The target is protein yippee-like 1 isoform X1 from Erythranthe guttata.

Target sequence: MEGPSLVCYEQNKDTRFFVCRHCKTHLSLYSEMLYRYPTSHVAIFGSMVNVDLLSDKHPIEPGETSAAAFCINCESQVGYKFIALRLETYALKTGRFMVDTSELLFWNGNHMVYADSGVPVQNA

Starting minibinder sequence: NFAIEPVIIKVITAAEQGEGSPEIFEEFRDKLKEKLKEAGIEVSDEEAEKFVRKLFEEAKENYDAQ

Co-folded model of the target and the binder:
Amino acid sequence: MEGPSLVCYEQNKDTRFFVCRHCKTHLSLYSEMLYRYPTSHVAIFGSMVNVDLLSDKHPIEPGETSAAAFCINCESQVGYKFIALRLETYALKTGRFMVDTSELLFWNGNHMVYADSGVPVQNA
Amino acid sequence: NFAIEPVIIKVITAAEQGEGSPEIFEEFRDKLKEKLKEAGIEVSDEEAEKFVRKLFEEAKENYDAQ
């Protein structure tokens, strides 16, 4: 019985993607980040890879639920996926992810940086 | 931290709908303080209002750039 295969993006000067800050598992492309809200360290992503959803859905408001999204490698929570919304908005749509950018690193084509600050990661 | 997810959603929604009255910011401020207090974090009215207003501005900028 095979376990799930991890999606891996190419890492070169032409690629941009996010990874888990704890285990470096690839999580989403830069092109999937739709909106940023720097004050809250939050971004809306259209899709993610290598994440699992918690089966117990988290209620937000009456008629609105989300599912916690975790890195499948290290089980760190990276955000939530919207499961049910009373009213979809321009940014907030069912199936999109609300992601904590402090949980991410970013490959910018040259360096791995912290996603929320842009500060280069010291090699460890 | 996602303790404030309901507040973030409400602020983004209001920004997209053009809702920006002083009364709605007071509501967002009070709700933010409530959620942070439940998470063990105390902030002043001024800090909470600054946060929600800046988030609103960020959301409005995103929407207007469409």

All structures and binding effects described here are computed predictions, not experimental findings.

Does T13→Y + Q66→W compromise predicted binding relative to the starting design, our first baseline?

Yes, predicted binding is far weaker. Binder Y13 keeps the contact with target T89 and reaches L87, while binder W66 still lies against target Y90 but lacks the glutamine's hydrogen bond. Binder E5 and I9 also lose touch with target I60 and L92, respectively, so the larger rings may disturb the fit. The baseline stays.

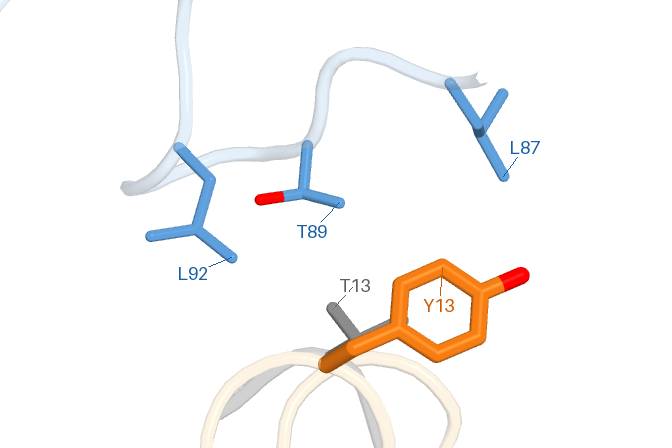
T13→Y beside target L87, T89 and L92, with the old side chain in gray, the new one in orange and target residues in blue. Dashes in these pictures mark polar contacts in a single prediction; only those that persist from model to model count as bonds in the text.

Would the I12→M + E58→N variant be expected to bind less well than the baseline?

Yes, much weaker binding is predicted. In the baseline, binder I12 sits against target Y37 and L92, and binder E58 lies along target Y37, P38 and T39, hydrogen-bonding to the backbone and side chain of T39. The variant cannot be placed reliably, so its contacts are unknown. A short, neutral asparagine may be a poor substitute for the glutamate.

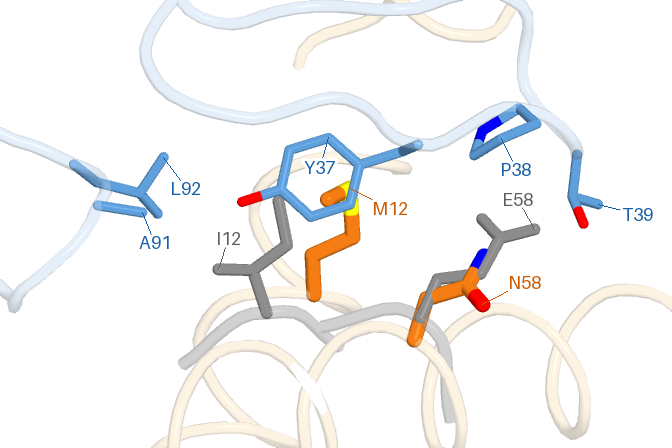
I12→M + E58→N laid onto the baseline pose, near target Y37, P38, T39 and L92.

Could you tell me whether A59→F + Q66→Y is expected to make this a weaker binder?

Yes, it is predicted to be far weaker, with no dependable bound arrangement. Binder A59, in helix 3, originally meets target Y37, and the binder's terminal Q66 hydrogen-bonds to target Y90. A phenyl ring may not fit where a methyl group sits, although either mutation could be responsible.

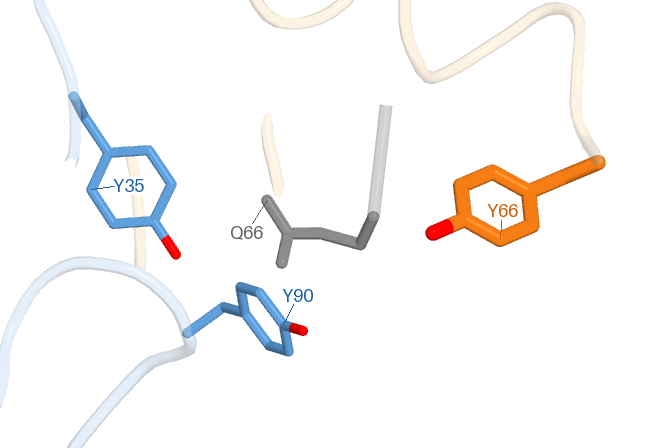
Q66→Y laid onto the baseline pose, with target Y35 and Y90.

Please excuse the basic question, but what does F2→W + E58→Y do to computed affinity?

It sharply reduces predicted affinity, and the variant's position on the target is uncertain. Binder F2, in the opening loop, normally rests against target V78 to Y80 and M98 to D100. Tryptophan needs more room there, while tyrosine at binder position 58 removes the carboxylate that bonds to target T39. Either change could unsettle the complex.

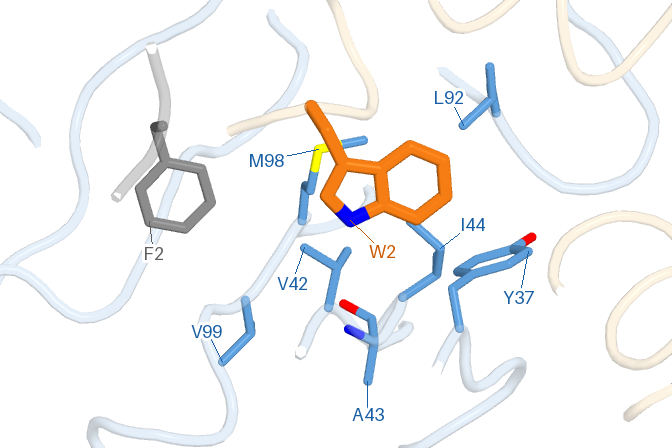
F2→W superimposed on the baseline pose, with target Y37, V42, L92 and M98.

What happens to predicted affinity when F2→L + A59→F is introduced?

Modelled affinity falls steeply, and again no reliable complex emerges. Leucine offers less surface than binder F2 to the target strands around Y80 and M98, and phenylalanine at binder position 59 may crowd target Y37. Both variants containing A59→F fare badly, though neither tests it alone.

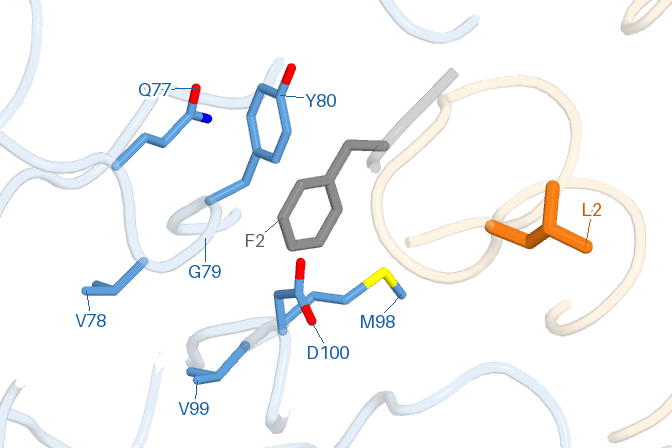
F2→L superimposed on the baseline pose, near target V78, Y80, M98 and D100.

Is the interaction likely to be reinforced by Q17→F + Q66→H?

No, it is predicted to be badly undermined. Binder Q17, in helix 1, only grazes target L87, whereas binder Q66 both touches and hydrogen-bonds to target Y90. Without a trustworthy structure for the variant, there is no telling whether the phenylalanine reaches that leucine or the histidine keeps the bond.

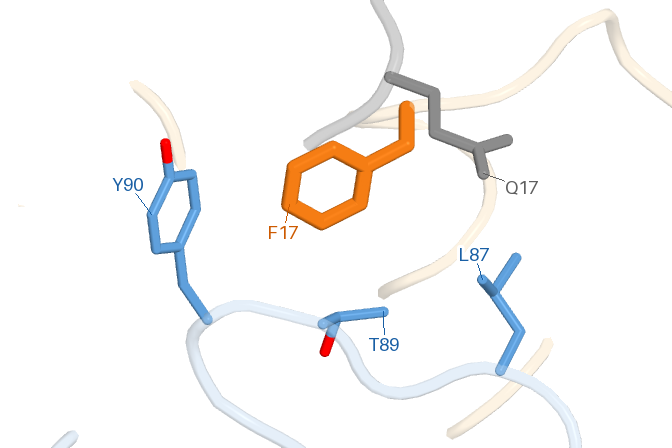
Q17→F with target L87, T89 and Y90.

Does E27→K + N62→S compromise modelled binding relative to the baseline?

Yes, predicted binding suffers greatly, and the binder has no well-defined placement. Binder E27, in helix 2, has no lasting target contact, while binder N62 touches target Y35 and hydrogen-bonds to the backbone of R36. Serine may be too short for that bond, but an indirect effect of the charge reversal is also possible.

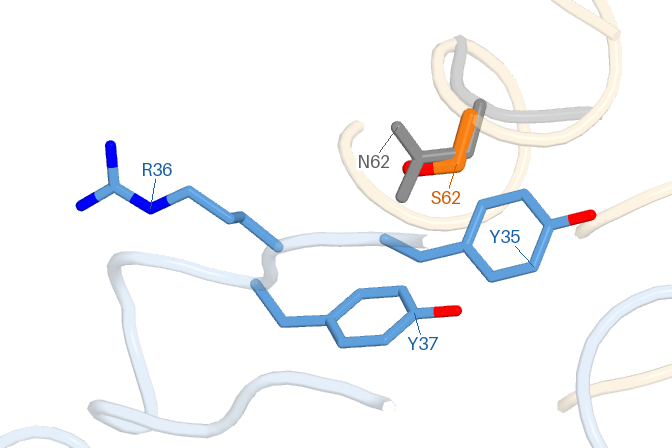
N62→S laid onto the baseline pose, beside target Y35, R36 and Y37.

Is the N1→Y + E5→L variant predicted to bind less well than the baseline?

Yes, weaker binding is expected. Binder position 1 makes no persistent contact as either residue. In helix 1, binder L5 keeps the glutamate's contacts with target I60 and Y80 and adds M98. That looks like a sensible hydrophobic match, so the contacts do not explain the decline.

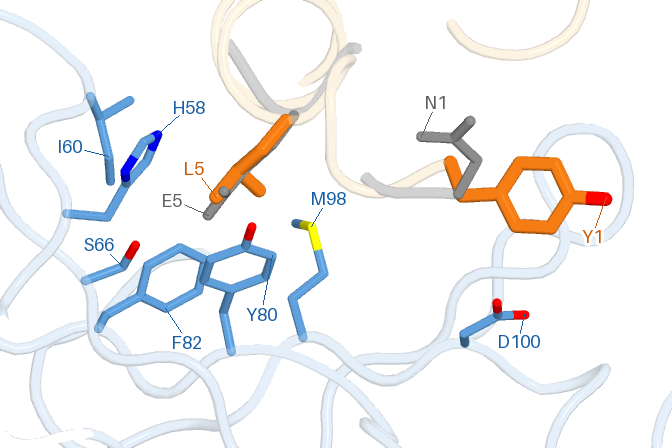
N1→Y + E5→L with target I60, Y80, M98 and D100.

Could you tell me whether K10→Q + N62→Q is expected to make this a weaker binder?

It is predicted to be stronger, in fact, and both mutations enter the baseline. Binder position 10 gives up its salt bridge to target E61 and now only brushes it, while binder P6 gains contact with that glutamate. Binder Q62 keeps the contact with target Y35 and the bond to the R36 backbone. Its longer side chain may form that bond more comfortably, but the credit cannot be divided between the mutations.

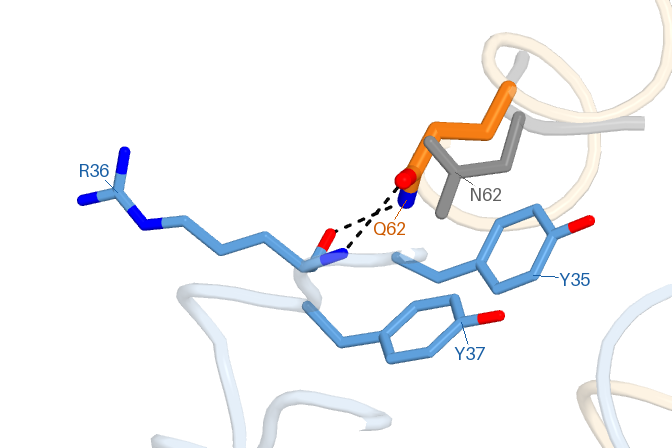
N62→Q beside target Y35, R36 and Y37.

What does E58→Y + A59→V do to predicted affinity for the target?

It greatly reduces computed affinity. Binder Y58 still touches target Y37 and P38 but loses T39, hydrogen bonds included, while binder V59 stays against target Y37. Binder Q62 loses its bond to target R36, and binder P6 leaves target I60 and E61. New contacts from helix 1, such as binder I8 with target V42, apparently cannot make up for the lost polar anchoring of helix 3.

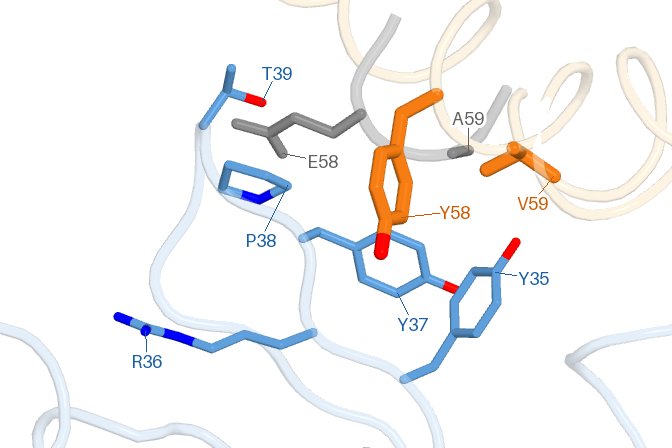
E58→Y + A59→V along target Y35 to T39.

What happens to modelled affinity when Q10→Y + L55→Y is introduced?

Predicted affinity falls a long way. Binder Y10 now leans on target E61 and hydrogen-bonds to it, and binder Y55 adds target S40 to the leucine's contact with Y37. These gains do not account for the result, which shows that a design can touch more of the target and still fare worse.

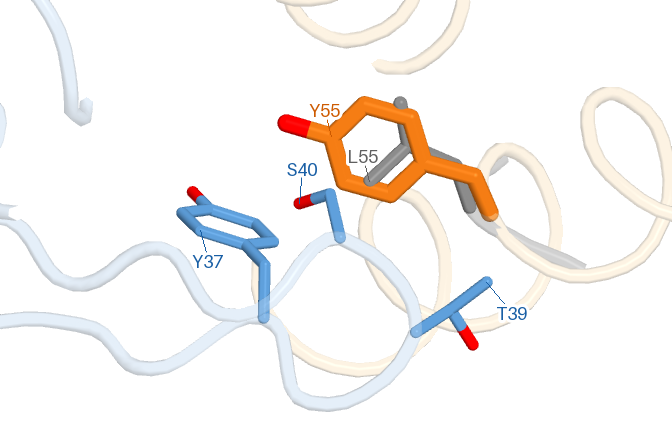
L55→Y near target Y37, T39 and S40.

Is the interaction likely to be reinforced by F2→L + I9→Y?

No, it is predicted to weaken. Binder F2 touches target G79, Y80 and D100 in this baseline, and leucine retains only Y80. Binder Y9 keeps target I60 and L92, trades F82 for E61 and L85, and hydrogen-bonds to E64. Target E61 gains a bond to binder Q10 but loses binder P6 and a salt bridge with binder K31. The reduced coverage at position 2 or the bulk at position 9 may outweigh the new bonds.

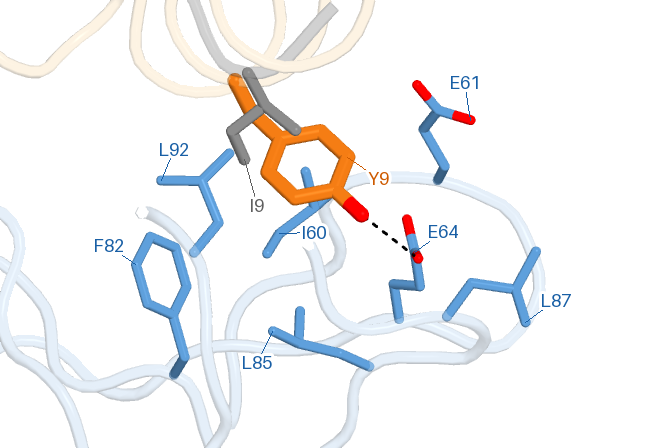
I9→Y among target I60, E61, E64, F82, L85 and L92.

Does E5→F + I9→Q compromise computed binding relative to the baseline?

No, predicted binding improves, and this variant becomes the baseline. Binder F5 keeps target Y80 and M98, leaves I60, and adds V42, V99 and D100. An aromatic ring plausibly suits this largely hydrophobic strand surface better than a carboxylate. Binder Q9 also leaves target I60, but stays against F82 and L92 while its amide hydrogen-bonds to E64.

Elsewhere, binder I8 gains target V42, binder P6 and K31 lose target E61, and binder Q62 loses target Y35. Either mutation, or both, may drive the improvement.

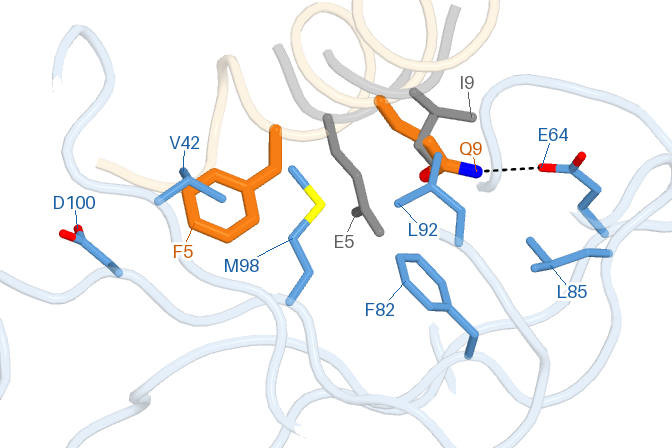
E5→F + I9→Q with target V42, E64, F82, L92, M98 and D100.

Would the F2→H + T13→L variant be expected to bind less well than the baseline?

Yes, weaker binding is predicted. Binder F2 now spans target Q77 to Y80 as well as D100. Histidine keeps only Q77 and D100, forming a hydrogen bond to the latter. Binder L13 touches target T89 as the threonine does, and binder I8 loses target M98. The new bond may be too little compensation for the lost nonpolar contact.

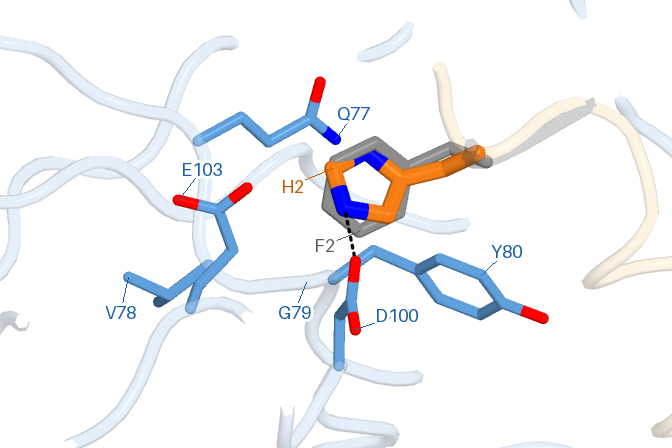
F2→H beside target Q77 to Y80 and D100.

I was wondering, is F2→I + Q62→K expected to make this a weaker binder?

No, it is predicted to be about equivalent, and the baseline is kept. Binder I2 holds target Q77, V78 and D100 while giving up G79 and Y80. Binder K62 preserves the bond to the target R36 backbone and adds contact with R36 and Y37. Both mutations may be tolerated, or a gain from one may mask a loss from the other.

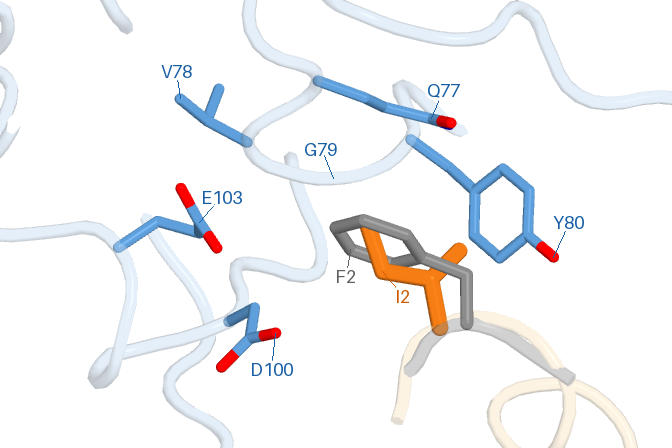
F2→I beside target Q77 to Y80 and D100.

Forgive the simple question, but what does I12→Y + E16→W do to predicted affinity?

It lowers modelled affinity. Binder E16 hydrogen-bonds to target T89 and to the backbone of Y90 and A91. Tryptophan stays against this loop but makes none of those bonds, a plausible cost of removing the carboxylate. Binder Y12 keeps target Y37 and exchanges L92 for a hydrogen bond to S40. Binder L55 and A59 also lose target Y37, suggesting that the fit around that ring shifts.

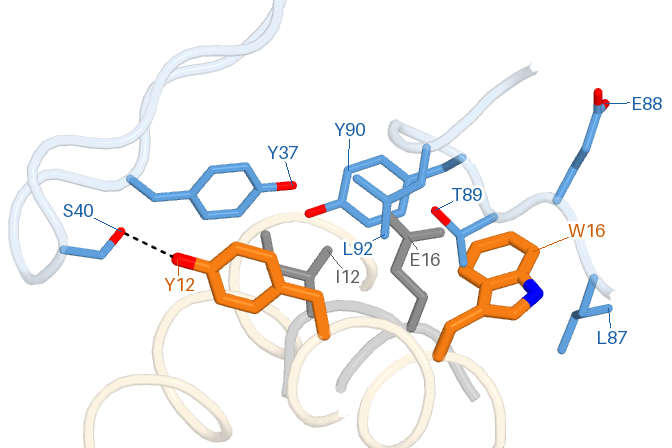
I12→Y + E16→W with target Y37, S40, T89, Y90 and L92.

What happens to computed affinity when Q10→L + K54→Q is introduced?

Predicted affinity holds roughly steady, and neither mutation is carried forward. Binder L10 settles against target I60, which the glutamine only skims, while binder Q54 gives up most of the lysine's contact with target T39. Binder Q62 regains target Y35, and binder I8 loses target V42. These exchanges may be minor or may cancel out.

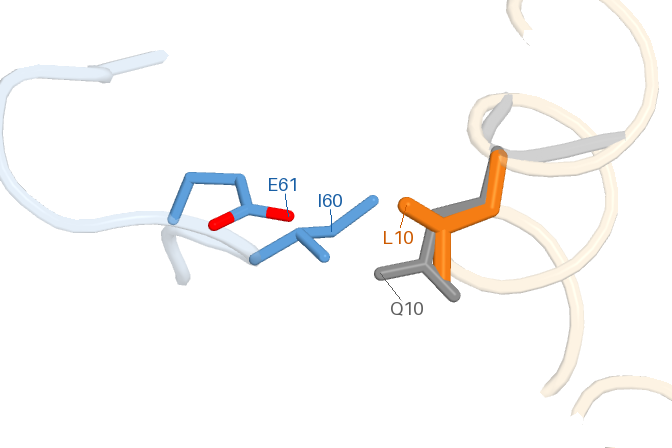
Q10→L next to target I60 and E61.

Is the interaction likely to be reinforced by F2→R + E58→K?

No, it is predicted to be severely undermined. Binder R2 retains only target Q77 from the patch that phenylalanine covers. Binder K58 still touches target Y37 and P38, but its ammonium group cannot accept hydrogen bonds, and the bonds to T39 vanish. Binder F51 and A59 also lose target T39 and Y37, respectively, so the interface appears to loosen at both sites.

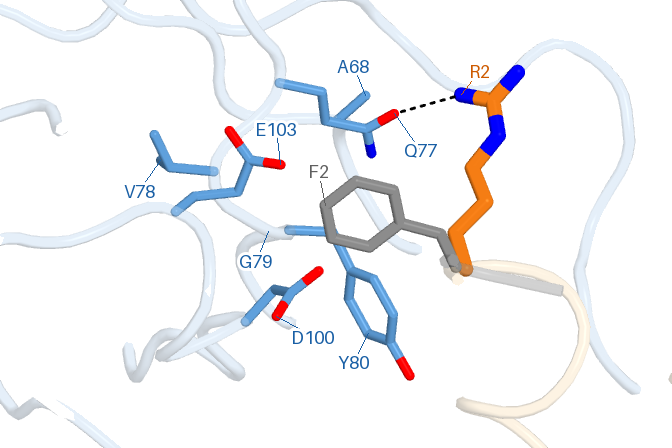
F2→R with target Q77 to Y80, D100 and E103.

Does Q9→Y + Y63→W compromise predicted binding relative to the baseline?

Yes, computed binding is weaker. Binder Y9 keeps the bond to target E64 and the contacts with F82 and L92, adding I60 and L85. Binder W63 rests on target Y90 as the tyrosine does. The contacts offer no clear cause, although both variants with tyrosine at position 9 fall behind their baselines.

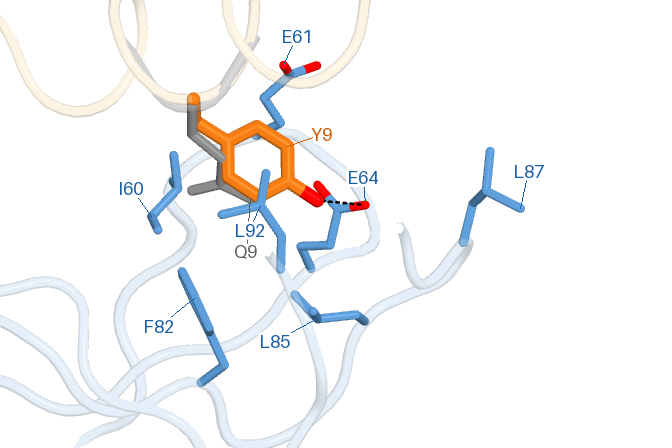
Q9→Y among target I60, E64, F82, L85 and L92.

Which design comes out best overall?

It is the one carrying E5→F + I9→Q + K10→Q + N62→Q. It is predicted to bind far better than the starting design, and its interface is modelled with confidence.

Final sequence: NFAIFPVIQQVITAAEQGEGSPEIFEEFRDKLKEKLKEAGIEVSDEEAEKFVRKLFEEAKEQYDAQ

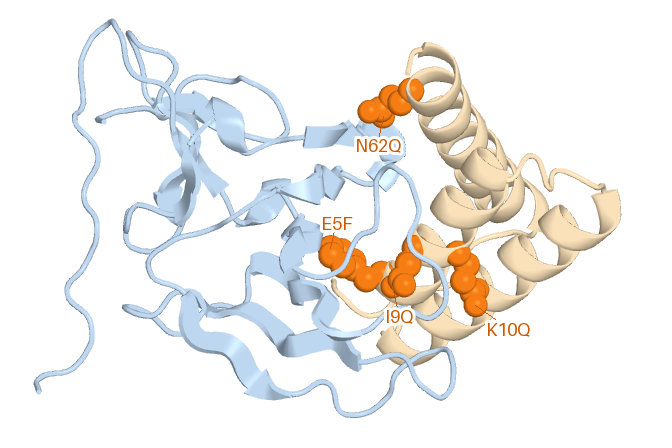
The whole final complex, with the target in pale blue, the binder in pale orange and the side chains that differ from the start as orange spheres.

So what does this target want from a binder?

The predictions favor hydrophobic side chains against the target strands around V42, Y80 and M98, supplied by binder F2, F5 and I8. Further along helix 1, they favor a glutamine at position 9 that touches target F82 and L92 while bonding to E64, and an aliphatic residue at position 12 against target Y37 and L92.

They also favor polar groups that reach the target's backbone. Binder E16 bonds to the target's T89 to A91 loop, binder E58 to target T39, and a long hydrogen-bond donor at binder position 62, glutamine or perhaps lysine, to target R36. Around these, binder L55 and the small A59 meet target Y37, while binder Y63 and Q66 meet target Y90. The salt bridge from binder position 10 appears dispensable.

Because the mutations come in pairs, the warnings rest on recurring patterns. Every variant that replaces binder E58, enlarges A59 or puts an aromatic ring at position 66 is predicted to bind far worse. The predictions also disfavor tyrosine at binder position 9 and most replacements of F2, where only the variant with isoleucine keeps pace. Above all, they argue against adding bulk at the expense of an existing hydrogen bond to the target's backbone.